A binder for this site on an acyl-CoA thioester hydrolase from Psychroflexus faces a mixed chemical problem: acidic and basic side chains sit close together, beside aliphatic and aromatic ones that offer surface to bury.

Target sequence: MKAKKFTYNYQITSTDLDELNHLNNIRSIELILDAAKQHWEQLASTKLKSEFAWFLVEHHIKYKSQGFLGDQLKLVTWVENTSAIKSVRIVEVYRDDTLLTTSTTTWCLVNQATKTLSKIPPEILSLFD

Starting nanobody sequence: EVQLVESGGGLVQAGGSLRLSCAASGRTDNIISEGWFRQAPGKERTFVARIILIGGPKYYADSVKGRFTISRDNAKNTVYLQMNSLKPEDTAIYYCAARVRIPPGKEKLYWGQGTQVTVSS

The predicted pose of the binder on its target:
Amino acid sequence: MKAKKFTYNYQITSTDLDELNHLNNIRSIELILDAAKQHWEQLASTKLKSEFAWFLVEHHIKYKSQGFLGDQLKLVTWVENTSAIKSVRIVEVYRDDTLLTTSTTTWCLVNQATKTLSKIPPEILSLFD
Amino acid sequence: EVQLVESGGGLVQAGGSLRLSCAASGRTDNIISEGWFRQAPGKERTFVARIILIGGPKYYADSVKGRFTISRDNAKNTVYLQMNSLKPEDTAIYYCAARVRIPPGKEKLYWGQGTQVTVSS
């Protein structure tokens, strides 16, 4: 099955740079996590968003090339696989055709009323396919 | 529109502690991250600590690691900076900042007015 993909666009400004005038690594992480959030926000109902919260368990990030002032970034993200309790998401960060950064995040679902880990219900699984 | 109001600054002896608070109000649903910056007299504003709201990862400047802790109370839309083992070089105006997504596809940095922290020897 092919995962639903979400595209997130962002142009690098001066506030995004480190002292070497490259895209700051923390800013990369902010953009990556916001892309994931916006994908969920696009698909999830108000009820699902009130019932559940995602908890970030693990983040693996690989920096392949640098970003520069004025670069028009395209972030492409999808849920790659899901077990009963964990969801694995990929984010790829592009400038034009050049892959700058890859990210793998692992998330758990928390029921907000009970404050406990939840199995990922079929309703949520189907949102991403 | 997001408004940020800092509190908790003051005068403290070296080795002491302070806790800064930053209450956010307005359209807080679009906050991507919040953080603390500081500006010593005659110096440029520098990064201190940052928290990304989704997932909760935290980042610190090397000069404050192990001494400062950033945290957030999501129900109160308030970010805190617990500052321990304060040194005279920590003397600065401390600014709260929020990075906010502005649809479509834009972001804006919002700043508080700052709170003075003075660490005496």
């Amino acid at each position: 099955m092919k995962a639903k993909k979400f595209t997130y666009n962002y142009q690098i400004t001066s506030t995004d740079l480190d002292e070497l005038n490259h895209l700051n690594n923390i800013r990369s992480i902010e953009l990556i996590l916001d892309a994931a959030k916006q994908h969920w926000e696009q698909l999830a109902s108000t009820k699902l968003k009130s019932e559940f919260a995602w908890f970030l368990v693990e983040h693996h990030i690989k920096y392949k090339s640098q970003g520069f002032l004025g670069d028009q970034l395209k972030l492409v993200t999808w849920v790659e696989n899901t077990s009963a309790i964990k969801s694995v998401r990929i984010v790829e960060v592009y400038r034009d055709d050049t892959l700058l950064t890859t990210s793998t995040t692992t998330w758990c679902l928390v029921n907000q009323a009970t404050k406990t880990l939840s199995k990922i219900p079929p309703e949520i699984l189907s949102l991403f396919d | 529109e997001v408004q940020l109001v800092e509190s908790g600054g003051g005068l403290v002896q070296a080795g002491g502690s302070l806790r800064l608070s930053c209450a956010a109000s307005g359209r807080t649903d679009n906050i991507i991250s919040e953080g603390w910056f500081r500006q010593a007299p005659g110096k440029e504003r520098t990064f201190v600590a940052r928290i990304i709201l989704i997932g909760g990862p935290k980042y610190y400047a090397d000069s404050v690691k192990g001494r400062f802790t950033i945290s957030r109370d999501n129900a109160k839309n308030t970010v805190y900076l617990q500052m321990n083992s304060l040194k005279p070089e920590d003397t600065a105006i401390y600014y709260c900042a929020a990075r906010v997504r502005i649809p479509p596809g834009k972001e804006k940095l919002y700043w508080g007015q700052g709170t003075q922290v003075t660490v005496s020897s």

All structures and binding outcomes here are computed, not measured. Numbering is sequential along each chain, rather than by an antibody scheme. Edits are always to the binder, and each candidate is compared with its parent, the best design so far.

## Candidate 1

Problem: Do R50->T, G55->N and Y59->T in CDR2, with E107->Y in CDR3, sacrifice predicted binding strength?

Solution: Yes, a great deal. Binder position 50 loses its salt bridge to target E30 and most contact with I26, while position 59 lets go of target I29. Binder N55 gains target F55, and Y107 trades a salt bridge to target R27 for hydrogen bonds to Y8 and D34. The lost contacts may outweigh the new ones, but no edit is isolated.

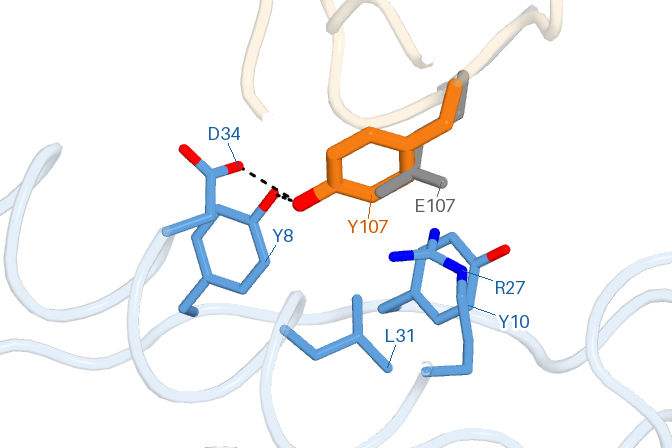
E107->Y near target Y8, Y10, R27, L31 and D34, with the old side chain gray, the new one orange and the target blue. Only one of the repeated predictions is pictured each time, with dashes for its possible hydrogen bonds; the text counts only contacts that most of the models share.

## Candidate 2

Problem: Would R50->N, G55->L, R99->D and R101->L change how the binder is predicted to bind?

Solution: Yes, it binds far more weakly in the model, with no reliable placement. In the parent, the three arginines form salt bridges with target D16, E30 and D34. Removing them and bringing an aspartate toward those acids plausibly spoils the charge match.

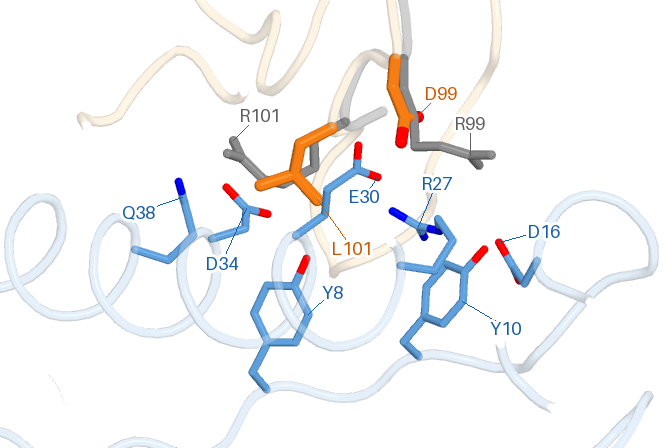
R99->D and R101->L, overlaid on the parent's pose, near target D16, R27, E30 and D34.

## Candidate 3

Problem: Can I order G105->N without expecting to lose binding?

Solution: Yes, predicted binding holds steady. This CDR3 position only grazes target N9, as glycine or asparagine, so the amide seems to add little. The parent stays.

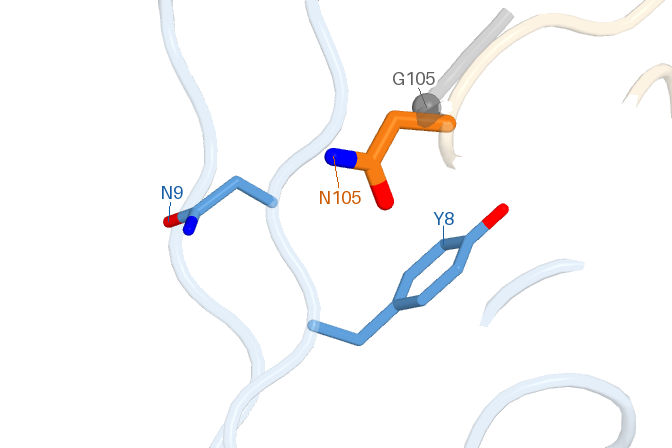
G105->N near target Y8 and N9.

## Candidate 4

Problem: Describe the change in predicted affinity from R99->Q and E107->W.

Solution: It falls sharply, and the pose becomes uncertain. In the parent, binder R99 pairs with target D16 and E30, and binder E107 with target R27. Neutral replacements cannot form these salt bridges, and tryptophan may also be too bulky.

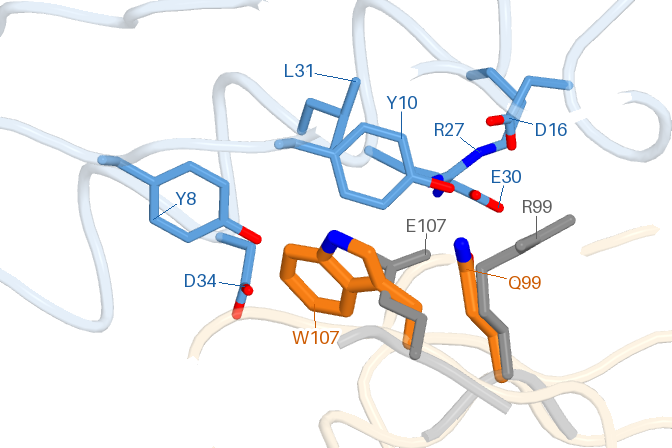
R99->Q and E107->W, overlaid on the parent's pose, near target Y10, D16, R27 and E30.

## Candidate 5

Problem: Is the binder improved by I52->Y?

Solution: It appears not; predicted binding worsens greatly, with no dependable pose. Binder I52 in CDR2 nestles against target I29, E30 and L33. That helix face probably lacks room for a long, rigid phenol.

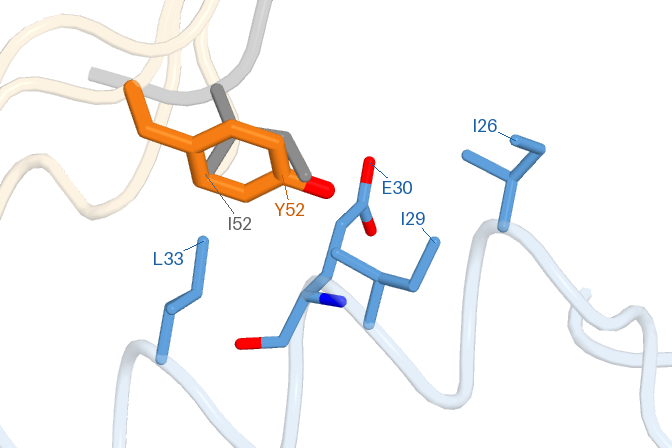
I52->Y near target I26, I29, E30 and L33.

## Candidate 6

Problem: Will I32->V, S33->D, I52->G and Y59->R let the binder engage the target more strongly?

Solution: No, far less strongly by prediction, and no pose is trustworthy. Binder S33 in CDR1 hydrogen-bonds to target E30 in the parent, so aspartate could be repelled. The other edits shrink or alter side chains resting on target I26, I29, L33 and D34. Any could contribute.

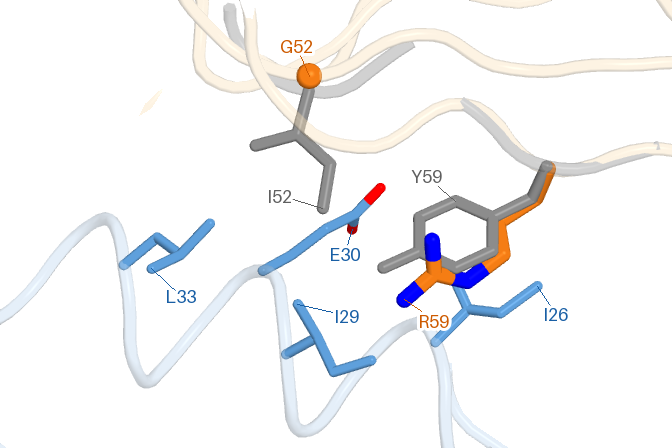
I52->G and Y59->R, overlaid on the parent's pose, near target I26, I29, E30 and L33.

## Candidate 7

Problem: Does G55->Y sacrifice predicted binding strength?

Solution: Yes, it does. Binder G55 skims target L56 and W107, and tyrosine still only skims L56. Meanwhile binder I54 loses target W107, suggesting that the ring displaces the CDR2 tip without finding a pocket.

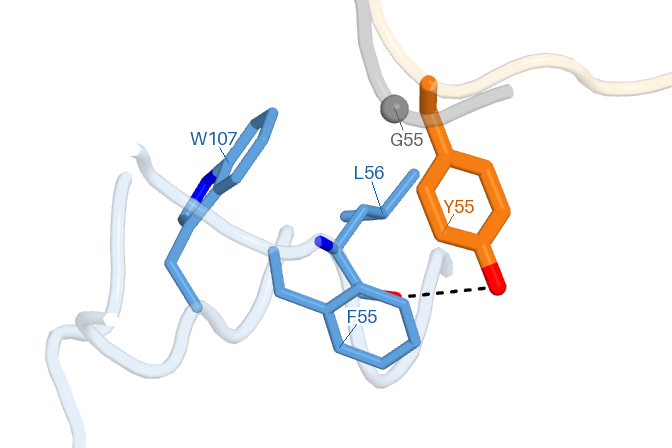
G55->Y near target F55, L56 and W107.

## Candidate 8

Problem: Would D29->Q and R101->T leave the binder binding any differently?

Solution: Yes, more weakly, the model predicts. Binder position 29 loses a backbone hydrogen bond to target K37. Threonine, short and neutral, gives up the arginine's salt bridge to target D34 and hydrogen bond to Q38. Either loss could matter.

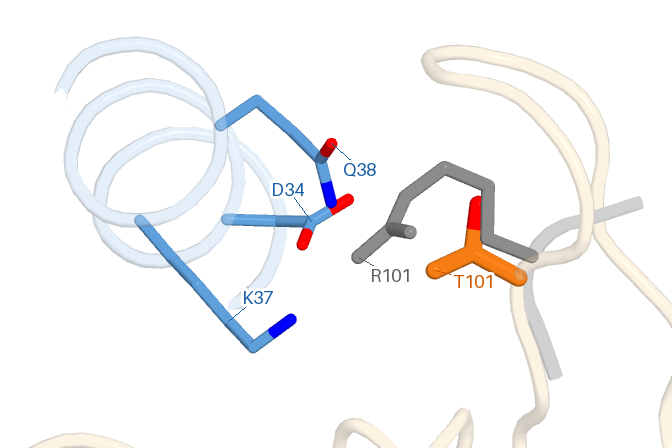
R101->T near target D34, K37 and Q38.

## Candidate 9

Problem: Can I order G55->K, Y59->N, R99->N and G105->H without worrying about binding?

Solution: No, predicted binding drops steeply, and the model finds no convincing pose. The edits remove the binder's ring on target I26 and I29 and its charge between target D16 and E30, while enlarging two glycines. Their effects cannot be separated.

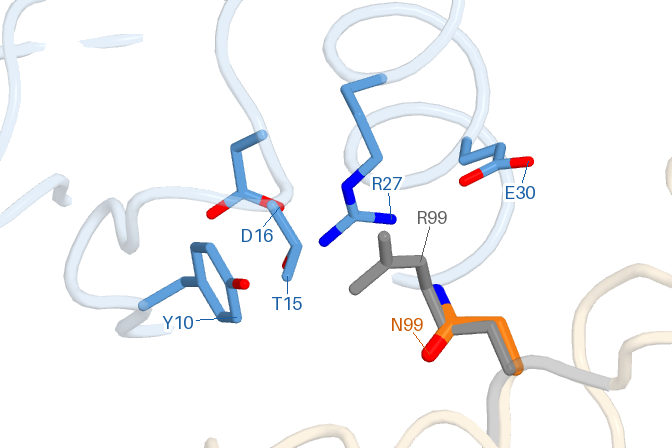
R99->N, overlaid on the parent's pose, near target T15, D16, R27 and E30.

## Candidate 10

Problem: Describe the change in predicted affinity from I54->F.

Solution: It rises sharply. Binder I54 lies against target L33, K37 and W107. Phenylalanine leaves L33, keeps the other two and reaches target A36, W40 and W54, apparently filling an aromatic pocket. Binder G55 also gains a backbone-to-backbone hydrogen bond with target L56. This candidate becomes the parent.

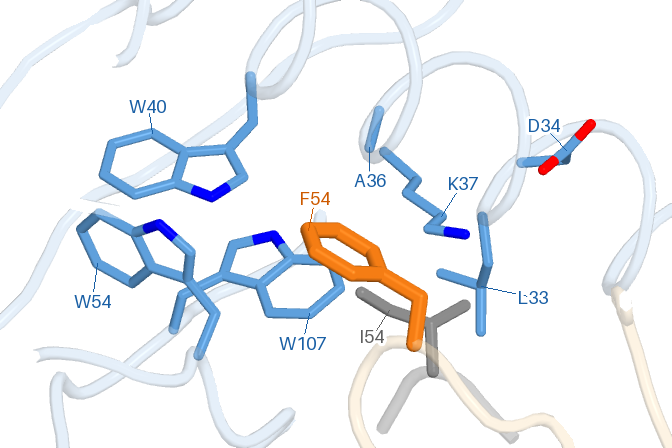
I54->F near target A36, K37, W40, W54 and W107.

## Candidate 11

Problem: Is the binder improved by F54->W and G55->L?

Solution: It appears not; predicted binding is much worse. The binder's new tryptophan misses target W40 and W54. Binder L55 touches target W107 but lacks the backbone bond to L56, and binder P57 loses target L33 and L56. The added bulk, from either edit or both, probably unseats the loop.

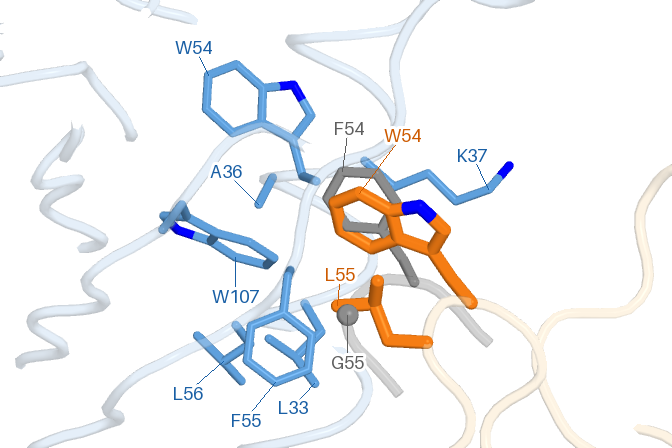
F54->W and G55->L near target L33, A36, K37, L56 and W107.

## Candidate 12

Problem: Will F54->Q let the binder engage the target more strongly?

Solution: No, less strongly in the prediction. Of the ring's partners, glutamine keeps only target K37, and binder G55 loses its bond to target L56. A polar amide seems a poor filler for this tryptophan-lined pocket.

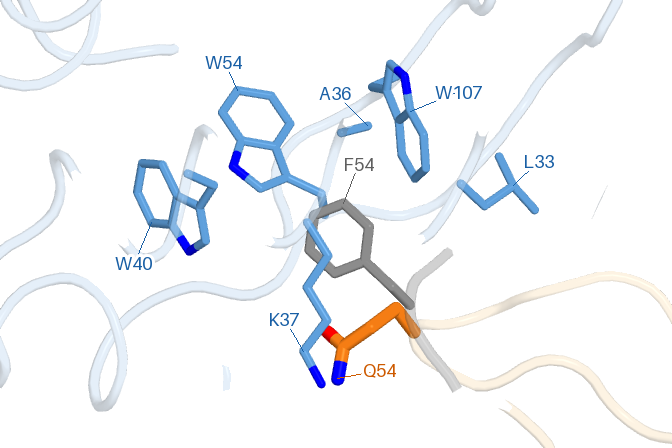
F54->Q near target A36, K37, W40, W54 and W107.

## Candidate 13

Problem: Does R50->M sacrifice predicted binding strength?

Solution: No, it is about preserved. Methionine loses the salt bridge to target E30 but still lies against I26 and E30. Binder R99 also loses its bridge to target D16. At position 50, a long side chain may matter more than charge. The parent keeps R50.

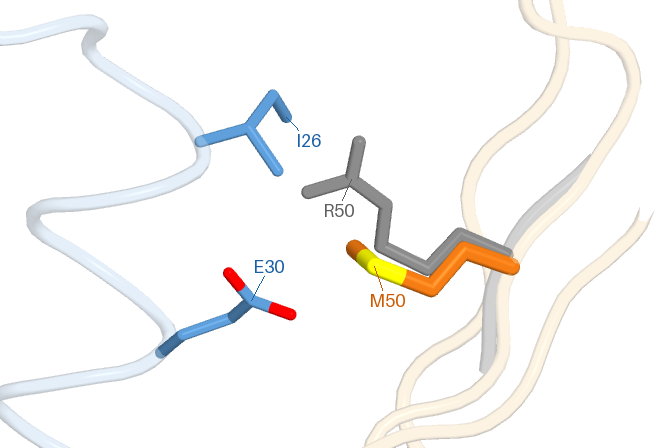
R50->M near target I26 and E30.

## Candidate 14

Problem: Would P104->G and G105->N change how the binder is predicted to bind?

Solution: Yes, it is expected to bind more strongly. Binder position 104 has no lasting contact either way, but N105 now rests on target Y8 and hydrogen-bonds to the backbone of N9. G105->N alone was neutral on the earlier parent, so a more flexible loop, or the F54 background, may let the amide settle. Both edits carry forward.

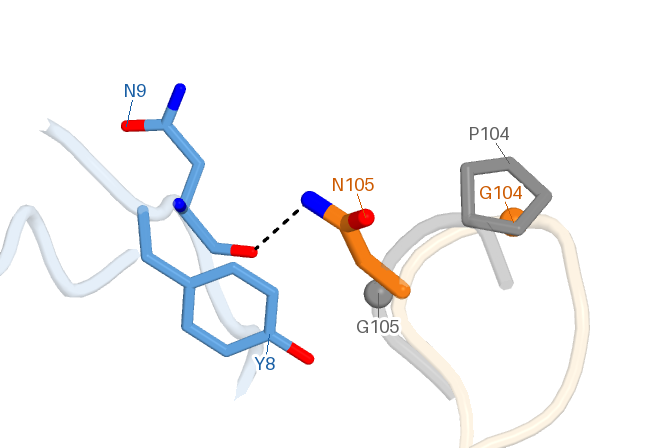
P104->G and G105->N near target Y8 and N9.

## Candidate 15

Problem: Can I order E34->M, I102->L, E107->Q and K108->P without expecting to lose binding?

Solution: Yes, predicted binding improves. Binder Q107 replaces a salt bridge to target R27 with hydrogen bonds to R27 and Y8, and removes a negative charge near target D16. Binder R101 gains a hydrogen bond to target Y8, while N105 leaves that ring. The other edited positions make no steady contact but could shape the loops, so credit is unresolved. All four edits carry forward.

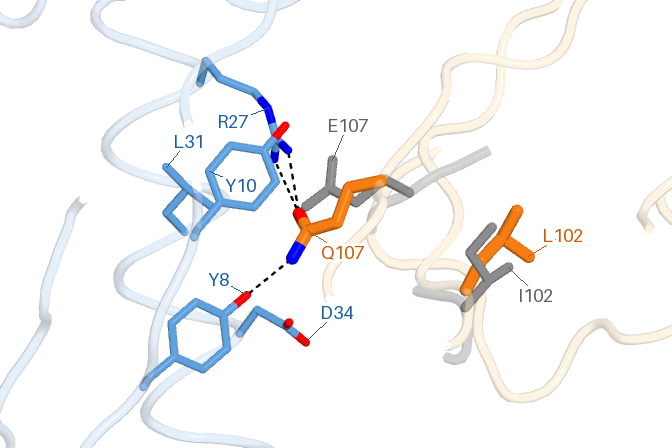
E107->Q and I102->L, with target Y8, Y10, R27, L31 and D34.

## What the target wants

Candidate 15 is the best overall, with a confidently modelled interface and predicted binding far above the start.

Final sequence: EVQLVESGGGLVQAGGSLRLSCAASGRTDNIISMGWFRQAPGKERTFVARIILFGGPKYYADSVKGRFTISRDNAKNTVYLQMNSLKPEDTAIYYCAARVRLPGNKQPLYWGQGTQVTVSS

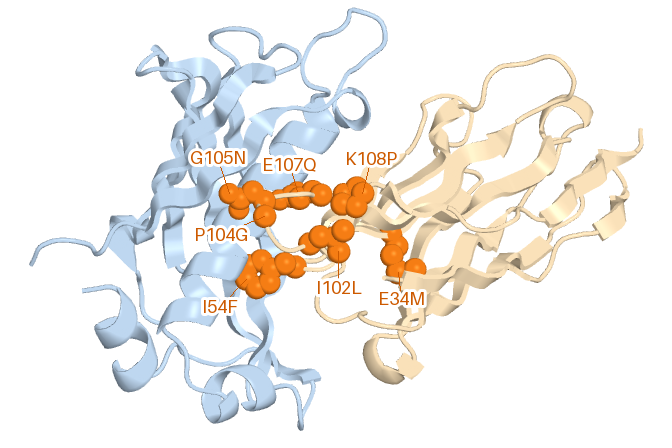
The final complex, with the target pale blue, the binder pale orange and side chains that differ from the start as orange spheres.

In CDR2, the predictions favor phenylalanine at binder position 54, among target W40, W54 and W107, and glycine at 55, against the target L56 backbone. They favor a compact aliphatic residue at binder 52, with Y59 covering target I26 and I29. Binder position 50 accepts arginine or methionine.

On the polar side, the favored design keeps binder S33, R99 and R101 facing the target's acids, D16, E30 and D34. It adds binder amides at 105 and 107 beside target Y8, N9 and R27. Support for these choices comes from combined edits.

The predictions argue against tyrosine at binder 52 or 55 and glutamine at 54. Less certainly, they discourage tryptophan at 54, other side chains at 55, and removing the arginines at 99 and 101.